# Designing a nanobody against toluene monooxygenase

The target is toluene monooxygenase from Pseudonocardiaceae, possibly a single domain of it: MTDVTHEPQLVPLNGIFADDYSQLLIPVMSDDTLAVVAEKIAHHSEGKRVRKRDKAKVVYHEGRKVPMHLTVAEAGIGPLDHVRVDYED

The starting nanobody, numbered sequentially along its chain: EVQLVESGGGLVQPGGSLRLSCAASGRTDSINVLGWYRQAPGKGRELVAGIKRSSPNTGYADSVKGRFTISRDNAKNTLYLQMNSLRPEDTAVYYCAFGVYPTPGGRIRSYKYWGQGTLVTVSS

The two are predicted to dock like this:
Amino acid sequence: MTDVTHEPQLVPLNGIFADDYSQLLIPVMSDDTLAVVAEKIAHHSEGKRVRKRDKAKVVYHEGRKVPMHLTVAEAGIGPLDHVRVDYED
Amino acid sequence: EVQLVESGGGLVQPGGSLRLSCAASGRTDSINVLGWYRQAPGKGRELVAGIKRSSPNTGYADSVKGRFTISRDNAKNTLYLQMNSLRPEDTAVYYCAFGVYPTPGGRIRSYKYWGQGTLVTVSS
Repeated sequence: MTDVTHEPQLVPLNGIFADDYSQLLIPVMSDDTLAVVAEKIAHHSEGKRVRKRDKAKVVYHEGRKVPMHLTVAEAGIGPLDHVRVDYED
Repeated sequence: EVQLVESGGGLVQPGGSLRLSCAASGRTDSINVLGWYRQAPGKGRELVAGIKRSSPNTGYADSVKGRFTISRDNAKNTLYLQMNSLRPEDTAVYYCAFGVYPTPGGRIRSYKYWGQGTLVTVSS
């Protein structure tokens, strides 16, 4: 059975950016790409508690780097999952 | 079909505490995420706290972290929100929600059940 919704679902994530000392509850949408998710998570501390760098961001979920073009739903990232965003090196 | 009934709202002074409850009835076997949302007058509905049904994973909005505690009793199909150190900014209608999140790698069917809300007013 195939079910396609045109209604994106809110997916709250436990996000951490780089060396930030606290997790944040970040609302993202199920159809956001991981590139968008990375920017949403970084927004709260980049250029504040975390020094801004001129490098691309990467996303880790369950210890694995996740392709940035996937959506939250495609990556299998669920509500209240832990997601870490860092600069690539 | 799931029906949700919130209770425990009321008028409280700043610094006070309230405990909200959300009782669920109906078929809950597919529900995997529980949460509290709030909507202040003239604003959109915002997520306050969430908890997974079958693991201890929780999450809190920054504005309530350290003051609010979400918990659940799966045997009673009940969700709780303990609200301490209440501030006037916490004034809102609080809603509980029970939902199913999308499955990985597939087409997604998801839904969320909502209660009717319980009013919390924090005022001196």

All structures here are computed, and every verdict on binding rests on a predicted score for the interface, not on a measurement.

## 1. Positions 59, 107 and 108

The starting nanobody is our template, the best design so far, and it has no reliable placement on the target. What happens with phenylalanine in place of its Gly59 in CDR2, plus lysine in place of Arg107 and leucine in place of Ile108 in CDR3?

The design ranks worse. Its placement is also uncertain, so contacts cannot tell us why.

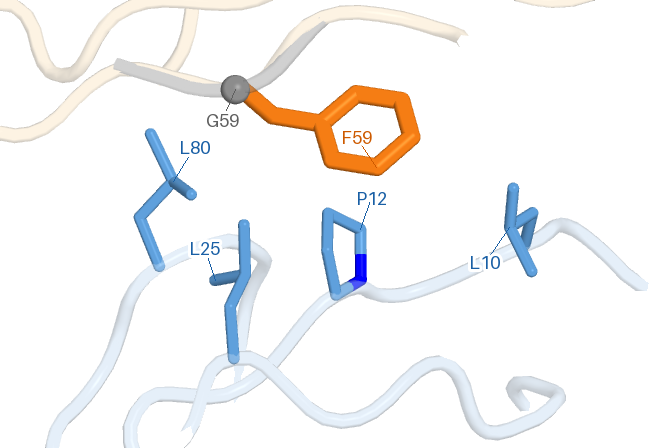
Phenylalanine in place of Gly59, with the old binder laid onto the new pose, near target Leu10, Pro12, Leu25 and Leu80 (old side chain gray, new orange, target blue). The close-ups each come from a single predicted structure, whose polar contacts are dashed; a bond that most other predictions lack is treated as absent in the text.

## 2. Positions 58 and 59

How does the same unplaced template respond to valine in place of Thr58 and leucine in place of Gly59?

By the score, the result is inferior. CDR2 becomes more hydrophobic without finding a dependable site.

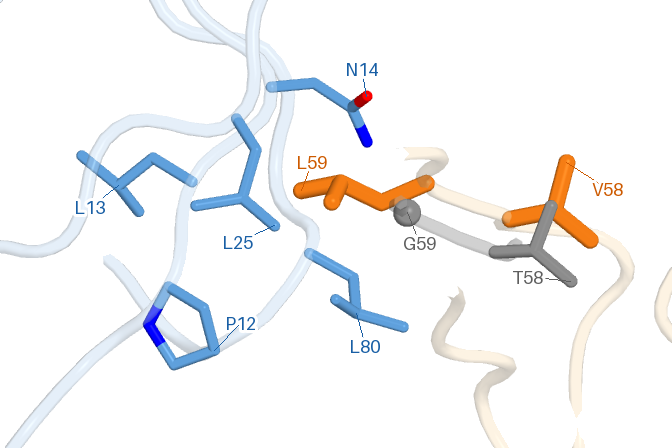
Valine in place of Thr58 and leucine in place of Gly59, with target Pro12, Leu13, Asn14, Leu25 and Leu80.

## 3. Positions 50, 51 and 101

What about proline in place of Gly50 and valine in place of Ile51 in CDR2, with arginine in place of Tyr101 in CDR3? None of the old residues has an established contact.

This combination ranks worse. With the pose still unresolved, no single change can be blamed.

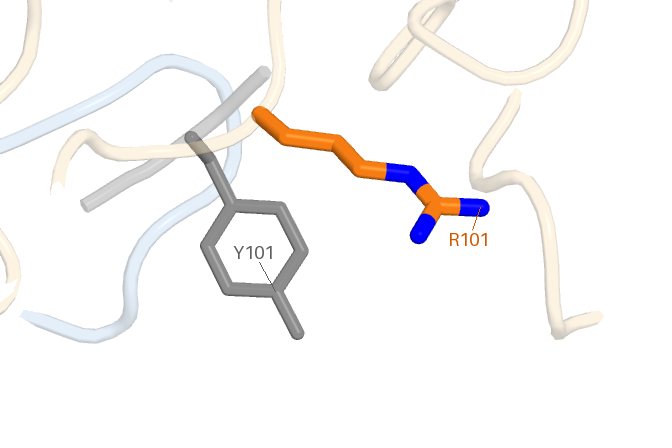
Arginine in place of Tyr101, with the old binder laid onto the new pose and no target residue close enough to draw.

## 4. Position 34

Leu34, in CDR1, likewise has no known partner. What does methionine in its place do?

It makes the design inferior by the score. No trustworthy interface emerges to explain this, and the template stays.

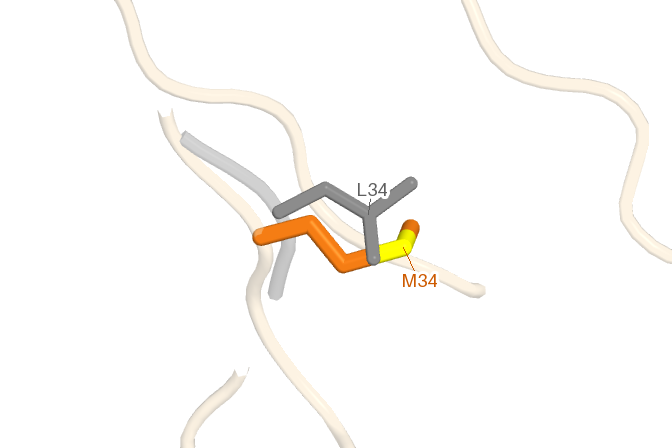
Methionine in place of Leu34, with no target residue close enough to draw.

## 5. Positions 99 and 106

Two glycines in CDR3 have no established contacts either. What follows from alanine in place of Gly99 and proline in place of Gly106?

The design ranks far better and becomes the template. The nanobody now has a credible pose, although neither new residue steadily touches the target. Both restrict the backbone more than glycine does, so the pair may help by settling the loop's shape.

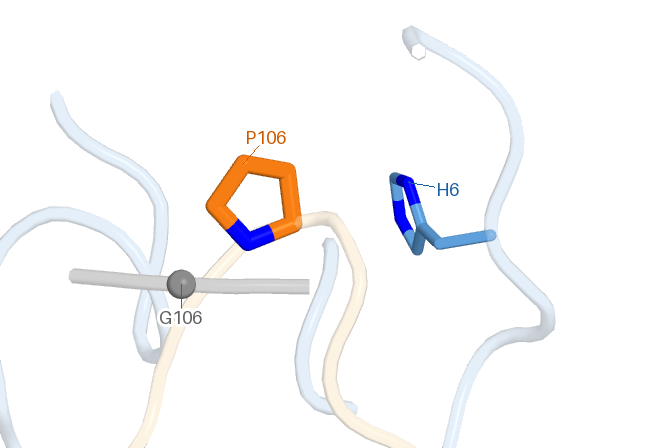
Proline in place of Gly106, with the old binder laid onto the new pose, near target His6.

## 6. Position 59

The template's Gly59 grazes the target's Asn14, Leu25 and Leu80. How does leucine fare in its place?

Far worse, and the pose is no longer dependable. Two target leucines might seem good company for a third, but the likely reading is that this spot has no room for a large side chain.

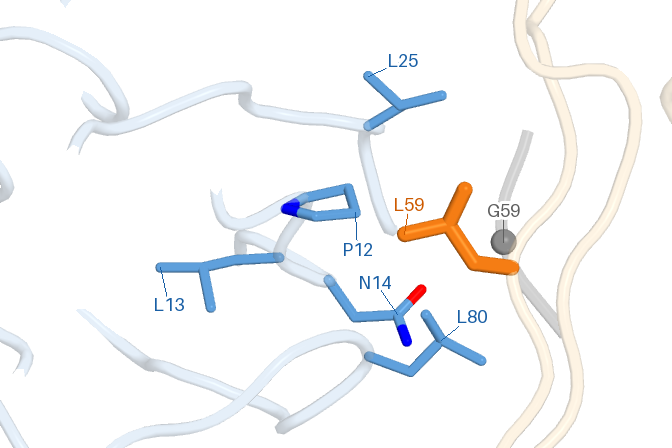
Leucine in place of Gly59, with target Pro12, Leu13, Asn14, Leu25 and Leu80.

## 7. Position 110

Ser110 in CDR3 rests against the target's Gln9 and hydrogen-bonds to it through both backbone and side chain. What does asparagine in its place do?

The ranking hardly moves, and the template stays. Asn110 still lies against Gln9 but makes neither hydrogen bond, which suggests that those bonds contribute little.

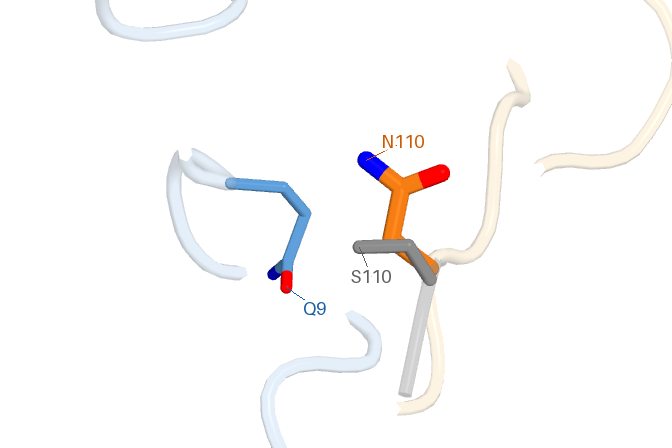
Asparagine in place of Ser110, beside target Gln9.

## 8. Position 52

Lys52 in CDR2 leans on the target's Leu80 and forms a salt bridge with its Asp81. What if we put glutamate in its place?

The design is inferior by the score. Glu52 keeps the Leu80 contact but brings a negative charge close to Asp81, and repulsion is the probable cost. New hydrogen bonds from the binder's Asn57 to the target's His82 and Leu80 backbone do not compensate.

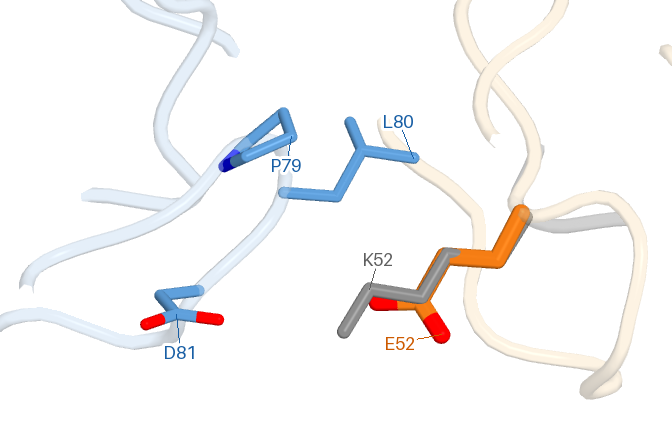
Glutamate in place of Lys52, with target Pro79, Leu80 and Asp81.

## 9. Position 57

Asn57, also in CDR2, only brushes the target's Leu80 and His82. How does isoleucine do in its place?

It is far superior by the score, giving a new template. Ile57 lightly touches the same two residues and also the target's Asn14, too small a difference to explain the gain. Perhaps a nonpolar side chain suits Leu80 better, or its branching steadies the loop.

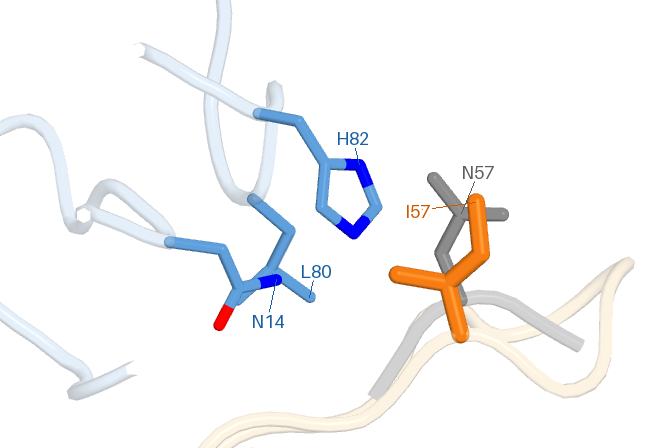
Isoleucine in place of Asn57, with target Asn14, Leu80 and His82.

## 10. Positions 34, 102 and 104

Consider methionine in place of Leu34, valine in place of Pro102 and glycine in place of Pro104. Of the old residues, only Pro104 steadily touches the target, along Gly76, Ile77 and Gly78. Where does this design rank?

It ranks better, and all three changes enter the template. None of the new residues holds a steady contact. Elsewhere, the binder's Lys52 regains its salt bridge to target Asp81, Arg107 settles against target His6, and Ile108 against target Gln9. Removing two prolines may let CDR3 sit differently, but the credit cannot be divided. Met34 alone ranked worse in design 4, on a template with no reliable pose.

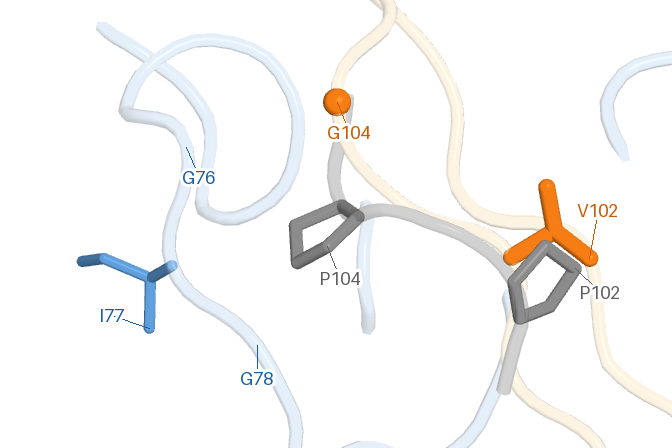
Glycine in place of Pro104 and valine in place of Pro102, with target Gly76, Ile77 and Gly78.

## 11. Positions 59 and 101

Gly59 skims the target's Asn14 and Leu25, while Tyr101 lies against target Pro79 and hydrogen-bonds to the backbone of target Leu10. What comes of phenylalanine in place of each?

The design ranks far worse and loses its reliable placement. Phe101 lacks the hydroxyl for that bond, but crowding at position 59 could be enough by itself, as design 6 suggests.

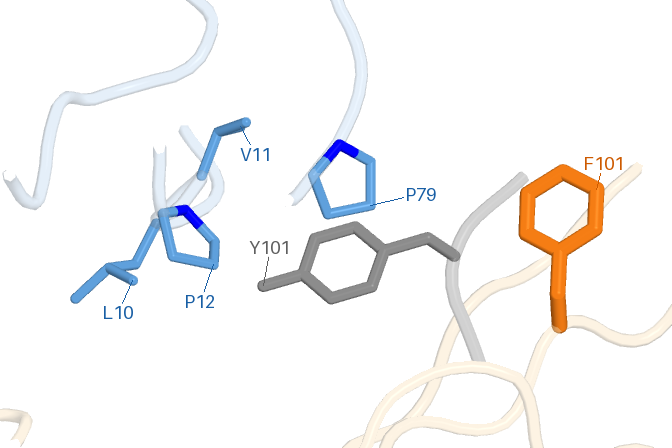
Phenylalanine in place of Tyr101, with the variant laid onto the earlier design's pose, near target Leu10, Val11, Pro12 and Pro79.

## 12. Positions 58, 106 and 110

The backbone of Thr58 hydrogen-bonds to target Asn14, Pro106 grazes target Ala73 and Glu74, and Ser110 bonds to target Gln9. What happens with phenylalanine in place of Thr58, tyrosine in place of Pro106 and threonine in place of Ser110?

By the score it is about level, so the template stands. Phe58 keeps the backbone bond, which needs no particular side chain. Thr110 retains a hydroxyl and both bonds to Gln9, and Tyr106 rests on Glu74. The binder's Ile108 shifts from target Gln9 to Val11, and Lys52 loses its salt bridge. Small gains and losses may cancel.

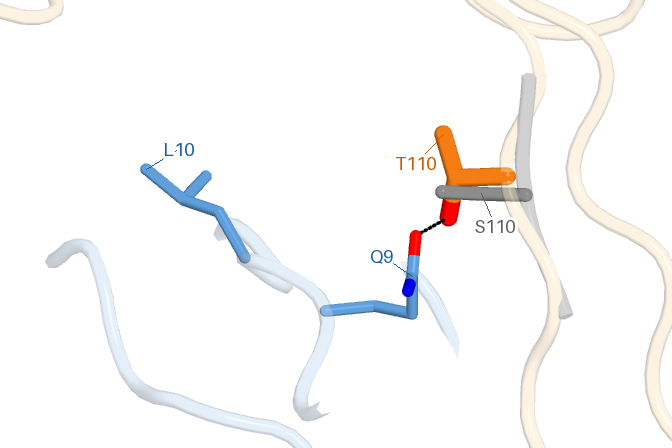
Threonine in place of Ser110, with target Gln9 and Leu10.

## 13. Positions 59 and 110

Gly59 still lightly touches target Asn14 and Leu25, and Ser110 still bonds to target Gln9. How do leucine in place of Gly59 and asparagine in place of Ser110 fare together?

The pair is far inferior by the score. Asn110 keeps only its packing against Gln9. Leu59 presses on the target's Pro12, Leu13, Asn14, Leu25 and Leu80, but the binder's framework loses its hold: Leu47 leaves target Pro27, Asp62 leaves target Leu24, and Tyr60 loses its backbone hydrogen bond with target Leu25.

Given designs 6 and 7, leucine is the likely cause, acting as a wedge. More contacts at one residue can mean a poorer interface overall.

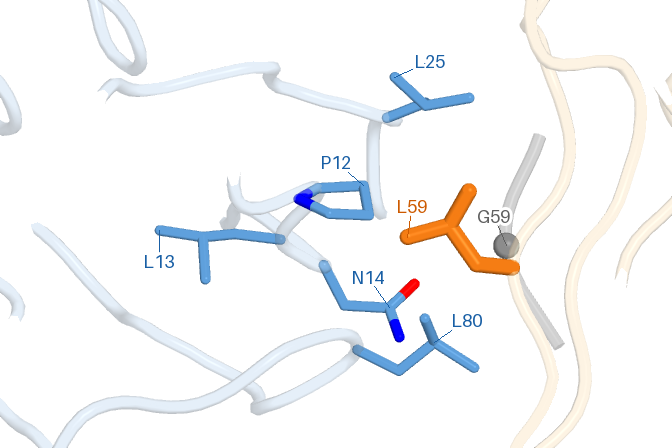
Leucine in place of Gly59, with target Pro12, Leu13, Asn14, Leu25 and Leu80.

## 14. Positions 58 and 108

Thr58 makes its backbone bond to target Asn14, and Ile108 sits against target Gln9, Ser30 and Ala73. What about lysine in place of Thr58 and leucine in place of Ile108?

The design ranks about the same and is not carried forward. Lys58 loses the bond and merely brushes the target's Asn14 and Gln23. Leu108 keeps isoleucine's partners and adds target Val11, so a hydrophobic side chain of similar size seems acceptable here.

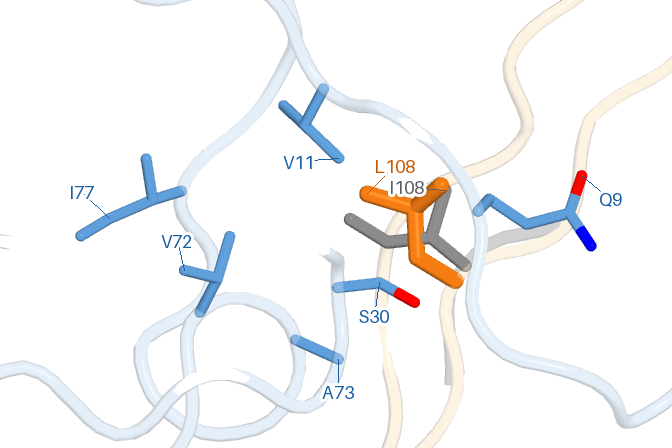
Leucine in place of Ile108, with target Gln9, Val11, Ser30, Val72, Ala73 and Ile77.

## 15. Position 110

On this template, what does asparagine in place of Ser110 do alone, given serine's hydrogen bonds to target Gln9?

There is little to choose between them, and serine stays. Asn110 again touches Gln9 without bonding. The binder's Tyr101 gains contact with target Val11, while Ile108 slips off Gln9. This tie strengthens the case against Leu59 in design 13.

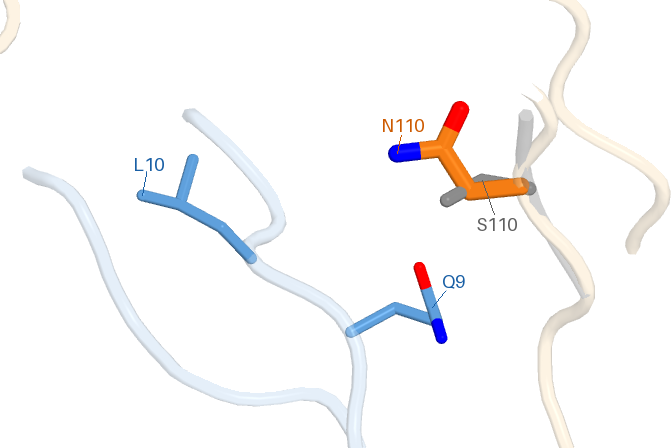
Asparagine in place of Ser110, with target Gln9 and Leu10.

## 16. Position 52

Return to Lys52, which lies against target Leu80 and pairs with target Asp81. What does leucine in its place bring?

It ranks far worse, with no dependable pose. Losing the salt bridge is probably only part of the reason, since design 12 lost it and held level. Lysine and glutamate both keep the Leu80 contact, so a branched, wholly nonpolar side chain may fit poorly beside Asp81.

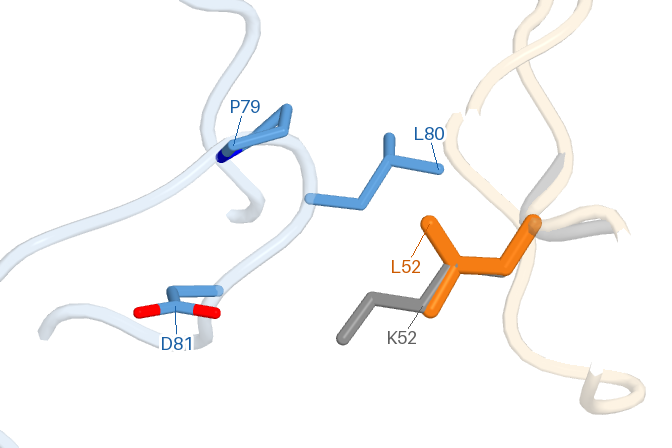
Leucine in place of Lys52, with the variant laid onto the earlier design's pose, near target Pro79, Leu80 and Asp81.

## 17. Positions 51, 101 and 108

Ile51 grazes target Leu80, Tyr101 engages target Leu10 and Pro79, and Ile108 covers target Gln9, Ser30 and Ala73. What happens with valine in place of Ile51, tryptophan in place of Tyr101 and threonine in place of Ile108?

The score puts this design far below the template. Val51 still brushes Leu80. Trp101 spreads over the target's Gln9, Val11, Pro12 and Pro79 but loses the hydrogen bond to Leu10, while the smaller, polar Thr108 only skims isoleucine's partners. Either loss could be responsible.

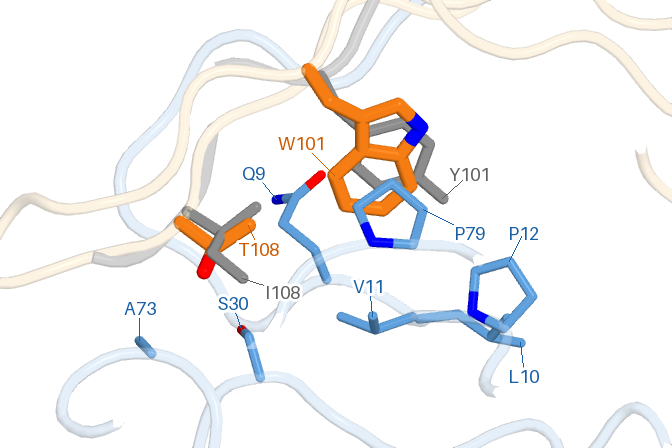
Tryptophan in place of Tyr101 and threonine in place of Ile108, with target Gln9, Leu10, Val11, Pro12, Ser30, Ala73 and Pro79.

## 18. Positions 50, 51 and 101

Gly50 lightly touches target Leu25 and Leu80, Ile51 grazes that same Leu80, and Tyr101 holds target Leu10 and Pro79. How do tyrosine in place of Gly50, phenylalanine in place of Ile51 and alanine in place of Tyr101 fare?

They rank far worse, and the placement becomes uncertain. Two new rings may crowd CDR2, while alanine offers neither tyrosine's ring nor its hydroxyl. We cannot separate these effects.

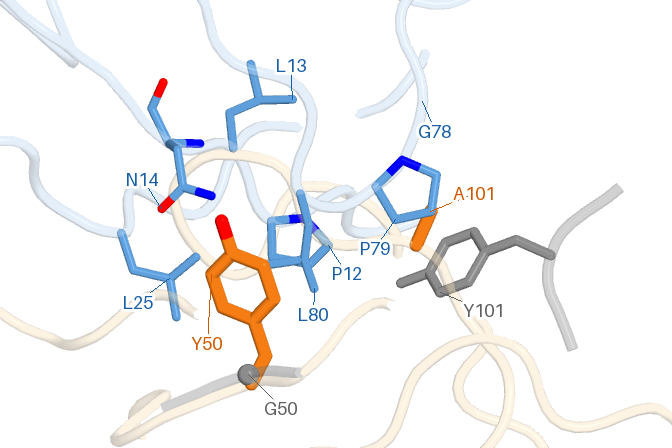
Alanine in place of Tyr101 and tyrosine in place of Gly50, with the variant laid onto the earlier design's pose, near target Pro12, Leu13, Asn14, Leu25, Gly78, Pro79 and Leu80.

## The best design

Design 10 is the best overall, ranking far better than the start with a confidently predicted interface. It carries Met34, Ile57, Ala99, Val102, Gly104 and Pro106.

Its sequence is: EVQLVESGGGLVQPGGSLRLSCAASGRTDSINVMGWYRQAPGKGRELVAGIKRSSPITGYADSVKGRFTISRDNAKNTLYLQMNSLRPEDTAVYYCAFAVYVTGGPRIRSYKYWGQGTLVTVSS

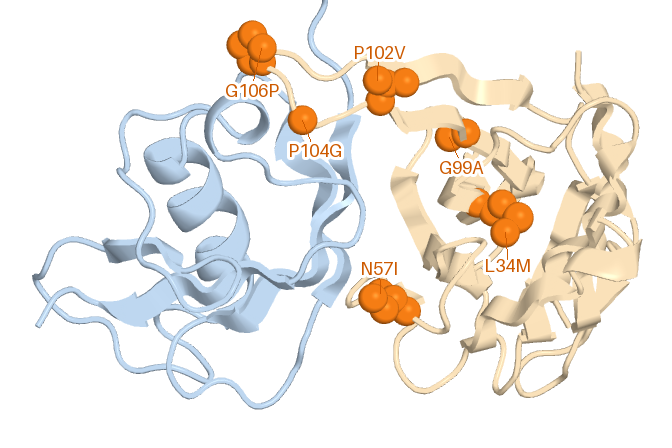
The final complex, with the target pale blue, the binder pale orange and the side chains that differ from the start as orange spheres.

## What does this target want?

The predictions favor a close fit along CDR2 and the neighboring framework. The binder's Leu47 supplies a hydrophobic side chain to target Pro12, Leu25 and Pro27, and the backbones of Thr58 and Tyr60 bond to target Asn14 and Leu25. Asp62 rests on target Leu24, and Lys65 bonds to the backbone of target Gln23. Within this stretch, glycine is favored at 59 and isoleucine over asparagine at 57.

Around the target's Pro79, Leu80 and Asp81, the models favor lysine at binder position 52, with Val33 and Tyr101 against Pro79. Tyrosine also reaches the target's Leu10 backbone, and every design replacing it ranks worse, though always alongside other changes.

Elsewhere in CDR3, Arg107 bonds to target His6, position 108 appears to suit isoleucine or leucine, and position 110 tolerates several small polar residues. Loop shape seems to matter too, since both improvements involving CDR3 come from residues with no steady target contact.

The predictions argue most clearly against bulk at position 59 and against glutamate or leucine at 52. With less certainty, they also discourage rings at 50 and 51 and a small polar residue at 108.